Q: The target is an integrase arm-type DNA-binding domain-containing protein from Pasteurellaceae: MAVTVKPLSVTECNNAKPKEKEYSLSDGLGLFLLVRATGVKIWRFQYYKPFTKKRTLISLGAFPSVSLKEAREIRDLYRSIALYWQKMSIR
The starting binder is a nanobody, numbered sequentially along its chain: EVQLVESGGGVVQPGGSLRLSCVASRIDFSTAIMAWYRQTPGNQRDWLATIVFNGQAVYADSVKGRFTVSRDNAKNTVYLQMNSLRPEDTALYYCRDIELDYWGQGTLVTVSS

Backbone model:
Amino acid sequence: MAVTVKPLSVTECNNAKPKEKEYSLSDGLGLFLLVRATGVKIWRFQYYKPFTKKRTLISLGAFPSVSLKEAREIRDLYRSIALYWQKMSIR
Amino acid sequence: EVQLVESGGGVVQPGGSLRLSCVASRIDFSTAIMAWYRQTPGNQRDWLATIVFNGQAVYADSVKGRFTVSRDNAKNTVYLQMNSLRPEDTALYYCRDIELDYWGQGTLVTVSS
């Protein structure tokens, strides 16, 4: 069994410090926490629309206003529509 | 060019209910992913609920069991049914098209005794 991305912990989200350049901490499956140089932490979610293969990147809201658990729930909801997109492309 | 217009806010006593509406125009609403947020002065916008085009939804823990999001694709409208309202639910409520990152102007809900 191979694990390519370690999920974040709440402690890691809380303790992430700003750097000169913004950086990201990945939770896997397209969800990551963007840490801006200002110190603002923003949940981002990246996925590919199955029909067009286009990369779509959305902002979910700021941590901790959106918790790690809540960000994961939003990600999982977005991922659940993948079957719909596949059916549209099969036609 | 996209417009999201929230309505249905007002003053209500604790334990009361309100139904908010958000009418969308100039978007493909049938595939839109819509969300509700709220904001108190001096704070960031808090996420409340997200609803996908097939009616599936997820909720913030703070509102689960009290708030229900729904949509009427024929009317290009998303709703937020808010029950068992508490004073801490007082806020400006926004709808959002998440993928396009458009926001409405908000509708004010005040819960006070």
């Amino acid at each position: 069994m191979a694990v390519t991305v370690k999920p974040l912990s709440v402690t890691e989200c809380n303790n992430a410090k700003p750097k000169e350049k913004e950086y990201s901490l990945s939770d896997g499956l397209g969800l990551f926490l963007l840490v801006r140089a200002t110190g603002v932490k923003i949940w981002r979610f990246q996925y590919y629309k199955p029909f067009t293969k286009k990369r779509t990147l959305i902002s979910l809201g700021a941590f901790p206003s959106v918790s790690l658990k809540e960000a994961r729930e939003i990600r999982d909801l977005y991922r659940s529509i993948a079957l719909y997109w596949q059916k549209m492309s099969i036609r | 060019e996209v417009q999201l217009v929230e309505s249905g806010g007002g003053v209500v006593q604790p334990g009361g209910s309100l139904r908010l509406s958000c009418v969308a125009s100039r978007i493909d609403f049938s595939t839109a992913i819509m969300a509700w947020y709220r904001q108190t002065p001096g704070n960031q916008r808090d996420w409340l609920a997200t609803i996908v085009f097939n009616g599936q939804a997820v909720y913030a823990d703070s509102v689960k069991g009290r708030f229900t999001v729904s949509r009427d694709n024929a009317k290009n409208t998303v709703y937020l049914q808010m029950n068992s309202l508490r004073p801490e639910d007082t806020a400006l409520y926004y709808c959002r098209d998440i993928e396009l990152d458009y926001w409405g102007q908000g509708t004010l809900v005040t819960v006070s005794s």
Where do they meet?

A: The nanobody covers a target helix bearing I74, L77, Y78 and I81, and neighbouring strands bearing Y47, K49 and I58. All structures and binding changes here are computed, not measured. Each mutant is compared with the parent, the best design so far.

Q: How does E99Y, in CDR3, fare against the parent?

A: It is predicted to fare worse. E99 hydrogen-bonds to target Y47 and forms a salt bridge with target K49. The mutant has no reliable pose, but uncharged tyrosine cannot supply that bridge.

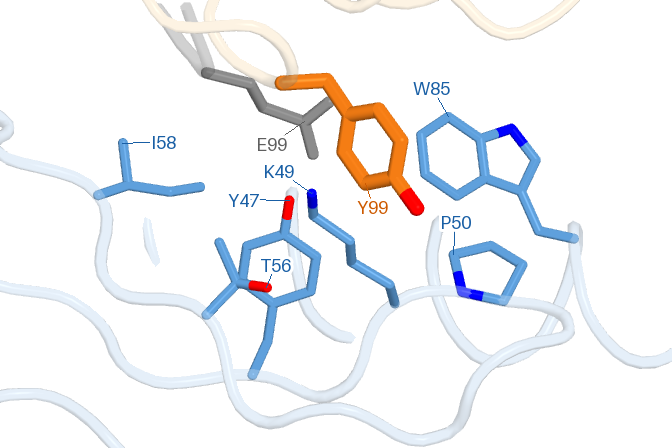
E99Y near target Y47 and K49, with the old side chain gray, the new one orange and target residues blue. In every panel, a dashed line is a polar contact in that particular model; some don't hold up in repeat predictions, and the text doesn't count them.

Q: Does R96T, also in CDR3, leave affinity intact?

A: No, predicted affinity drops. R96 hydrogen-bonds to the backbone of target S59. Threonine may be too short to reach, though its placement is uncertain.

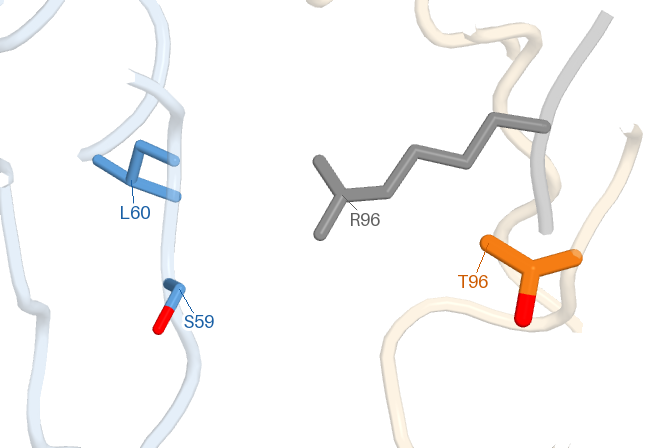
R96T near target S59 and L60.

Q: Is the CDR2 mutant T50Y a stronger binder?

A: No, it is modelled as weaker. T50 only grazes target I74, L77 and Y78. No dependable pose emerges with tyrosine, whose rigid ring may not fit there.

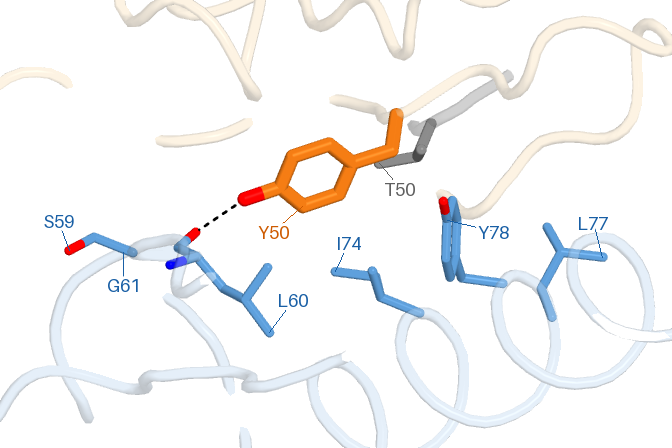
T50Y near target I74, L77 and Y78.

Q: Tell me plainly whether T50R with E99Y helps or harms.

A: It harms predicted binding greatly, and the pose is unresolved. The drop exceeds that of E99Y alone, suggesting an added cost for placing charge against the helix's hydrophobic face.

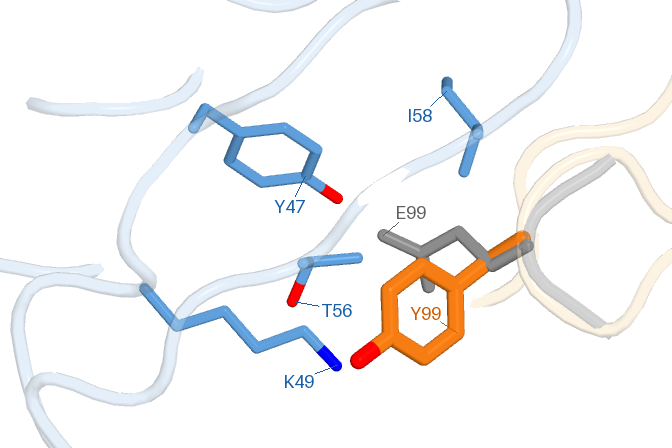
E99Y near target Y47 and K49, with the mutant laid onto the parent's pose.

Q: I need a binder at least as good as the parent. Does F53W with V58H and I98W clear that bar?

A: No, it is predicted to fall short. In CDR2, F53 rests on target I81, and V58 on target E73, I74 and L77. In CDR3, I98 meets target I58 and Y78. Larger rings may crowd these spots, but the pose is uncertain and no single edit can be blamed.

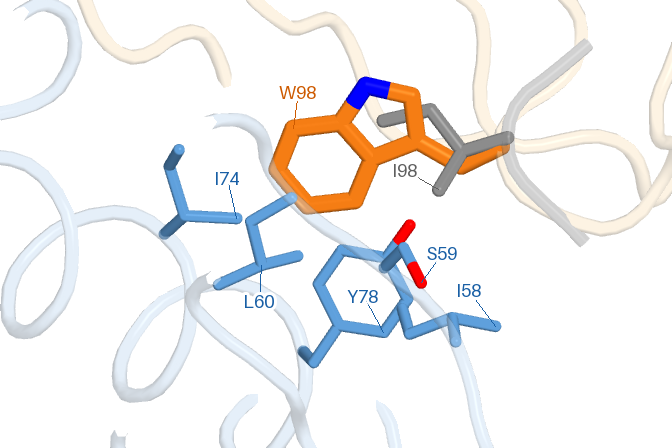
I98W near target I58, L60 and Y78, with the mutant laid onto the parent's pose.

Q: How does F53M with I98L fare?

A: Far better in the prediction, so it becomes the parent. M53 keeps target I81 and adds Y84, while L98 keeps target I58 and trades Y78 for L60. Flexible methionine and differently branched leucine may fit these hydrophobic surfaces more closely, though their contributions cannot be separated.

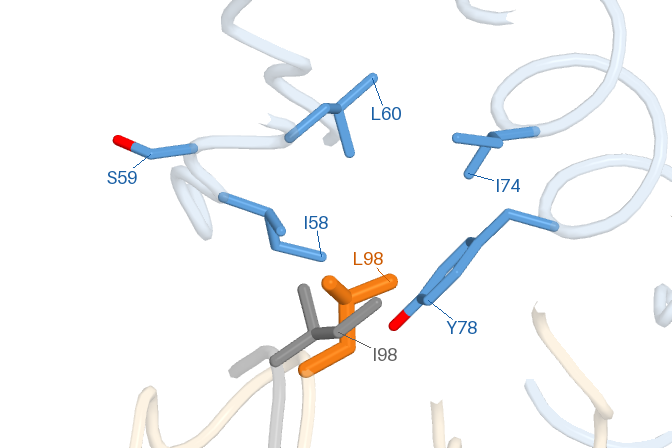
I98L near target I58, L60 and Y78.

Q: Does T31L with V58F and Y59R preserve affinity?

A: No, computed affinity drops sharply. T31, in CDR1, has no lasting contact, and Y59, in CDR2, just brushes target E73. V58 lies against the helix, so crowding by phenylalanine is one possible cause, but there is no trustworthy pose to check.

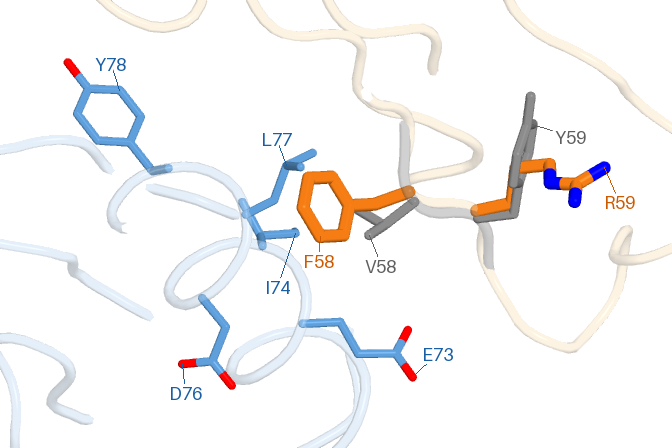
V58F and Y59R near target E73, I74 and L77, with the mutant laid onto the parent's pose.

Q: Is M53Y with V58F and R96D stronger?

A: No, it is predicted to be much weaker, with no settled pose. Rings replace two side chains that lie on the helix, and aspartate cannot donate R96's hydrogen bond to target S59. Any of these could contribute.

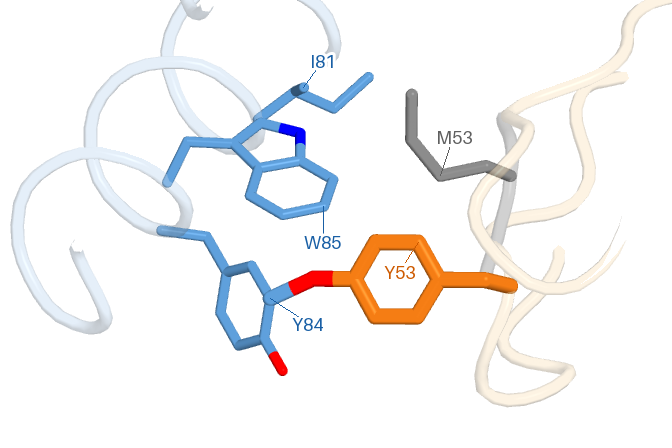
M53Y near target I81, Y84 and W85.

Q: Does T31F with T50V help or harm?

A: Neither, really, by prediction, so the parent stays. Like threonine, F31 finds no stable partner. V50 settles against target I74, where T50 only skimmed I74 and L77, perhaps too small a change to matter.

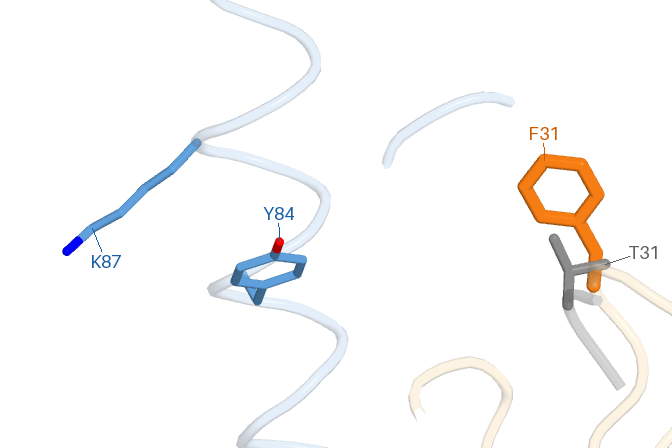
T31F near target Y84 and K87.

Q: Does L98G with E99L at least match the parent?

A: No, it falls far short in the model, and its pose is unclear. Glycine removes the side chain touching target I58 and L60. Leucine cannot replace E99's salt bridge to target K49 or its hydrogen bonds, which in this parent reach both Y47 and Y78.

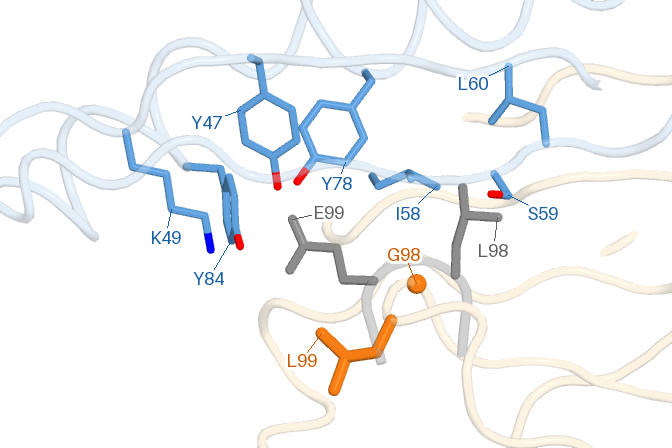
L98G and E99L near target K49, I58 and L60, with the mutant laid onto the parent's pose.

Q: How does L98W fare alone?

A: Far worse, as predicted binding goes. Leucine fits against target I58 and L60, whereas tryptophan yields no convincing pose. It too is hydrophobic, so bulk is the likely problem.

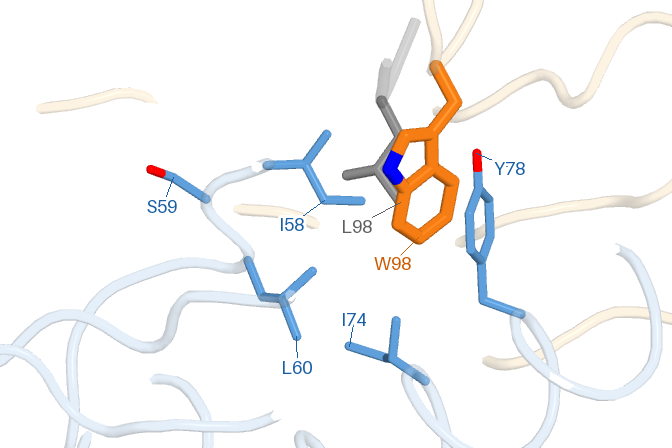
L98W near target I58, L60 and Y78.

Q: Does I33V, in CDR1, leave affinity intact?

A: Yes, predicted affinity is about the same, and the parent is retained. V33 keeps isoleucine's contact with target Y78 and adds W85, while binder L98 also reaches Y78. The extra contacts bring no evident gain.

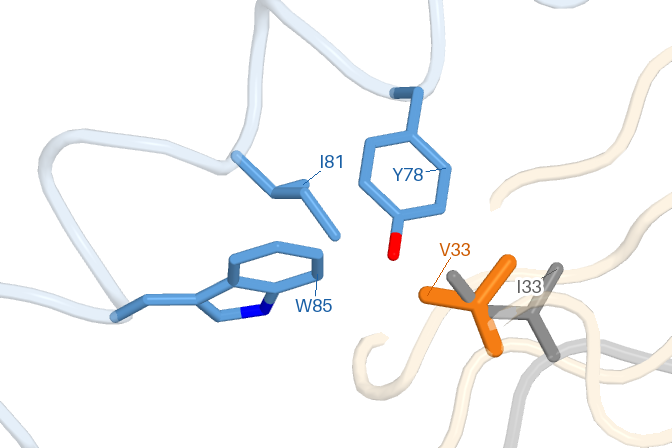
I33V near target Y78, I81 and W85.

Q: Is T31L with L98R and E99L a stronger binder?

A: No, it is expected to be far weaker, and cannot be placed reliably. T31 has no regular contact to lose. Likelier causes are arginine's charge beside hydrophobic target I58 and L60, and the loss of E99's polar bonds.

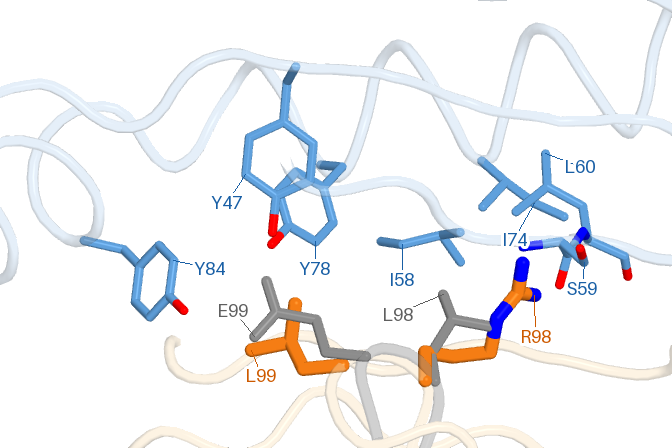
L98R and E99L near target Y47, I58 and L60, with the mutant laid onto the parent's pose.

Q: Plainly, does E99S help or harm?

A: It harms modelled binding severely, leaving the pose in doubt. Serine is polar but short and neutral, so glutamate's reach to target Y47 and Y78 and its charge opposite K49 probably matter.

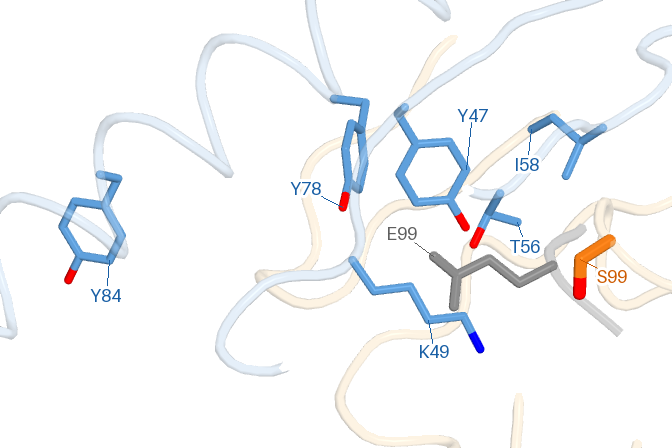
E99S near target Y47, K49 and Y78.

Q: Does T50M meet the parent's standard?

A: Yes, it is predicted to surpass it, and becomes the parent. Methionine packs against target I74 and L77, which threonine only grazed. Binder Q56 also gains target L77, and binder D61 no longer sits near like-charged target E73. A long, flexible, nonpolar chain seems to fill space that valine cannot and tyrosine fits poorly.

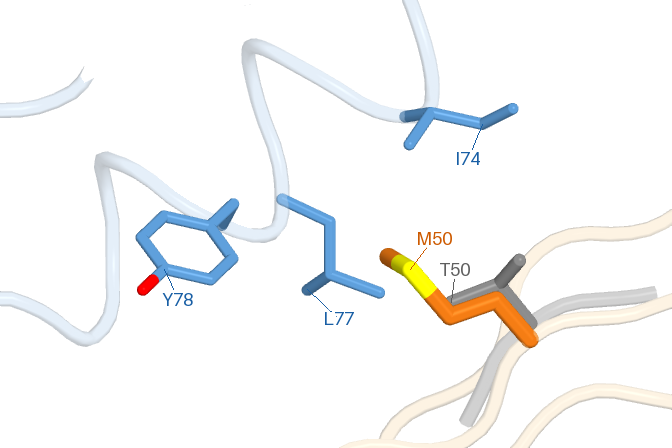
T50M near target I74, L77 and Y78.

Q: How does D28E with S30D and R96K fare?

A: Better in the prediction, so all three edits carry forward. CDR1 positions 28 and 30, previously without steady contacts, now lightly touch target K49 and W85 respectively. K96 gives up the bond to target S59.

The pose shifts: binder T31 hydrogen-bonds to target K49 and meets P50, while framework Y37, D46 and W47 lose target L60, S65 and I74 respectively. The gain may come from this reseating, but no one edit can be credited.

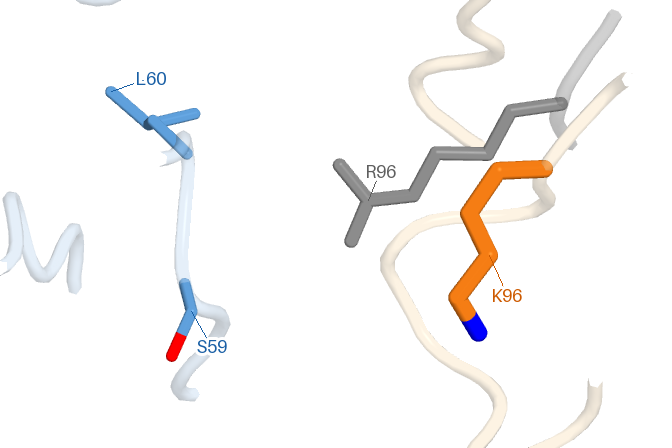
R96K near target S59 and L60.

Q: Does Y59G leave affinity intact?

A: Yes, computed affinity is about equal, and the parent stays. Tyrosine and glycine both merely brush target E70, so the ring apparently adds little.

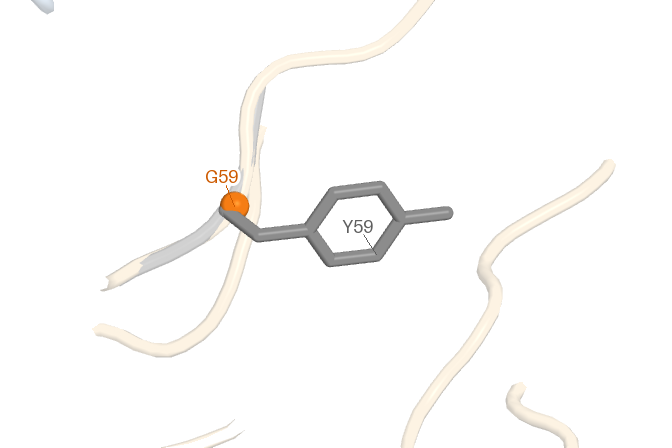
Y59G, with no target residue close enough to be drawn.

Q: Which design is best overall?

A: The one carrying D28E, S30D, T50M, F53M, R96K and I98L. It is predicted to bind far better than the start, with a confidently modelled interface: EVQLVESGGGVVQPGGSLRLSCVASRIEFDTAIMAWYRQTPGNQRDWLAMIVMNGQAVYADSVKGRFTVSRDNAKNTVYLQMNSLRPEDTALYYCKDLELDYWGQGTLVTVSS

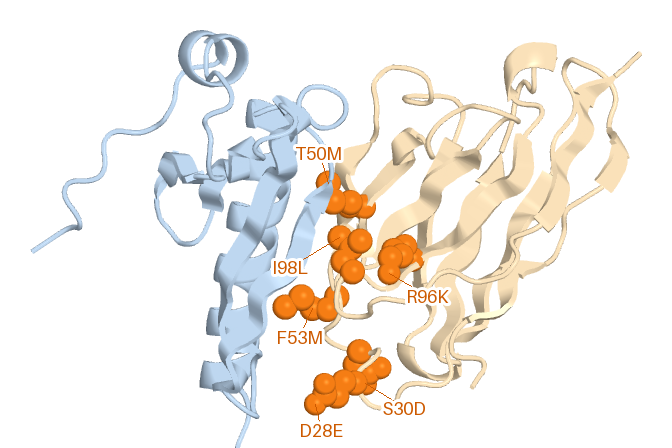
The final complex, with the target pale blue, the binder pale orange and side chains that differ from the start as orange spheres.

Q: What does this target want from a binder?

A: The predictions favor a well-fitted hydrophobic surface with an acidic anchor. Binder E99 supplies that anchor at target Y47 and K49, with binder T31 also bonding to K49. Position 98 suits leucine against target I58 and L60. Flexible methionines suit position 50, against target L60, V66 and I74, and position 53, against target Y78, I81, A82 and W85. Compact hydrophobic residues at binder positions 33, 52 and 58 complete the packing, while position 59 can do without its ring.

The predictions argue against replacing E99, putting large rings at 50 or 98, and threonine at 96, although lysine is accommodated there. From combined edits only, they also discourage rings at 58, tryptophan or tyrosine at 53, arginine at 50 or 98, and glycine at 98.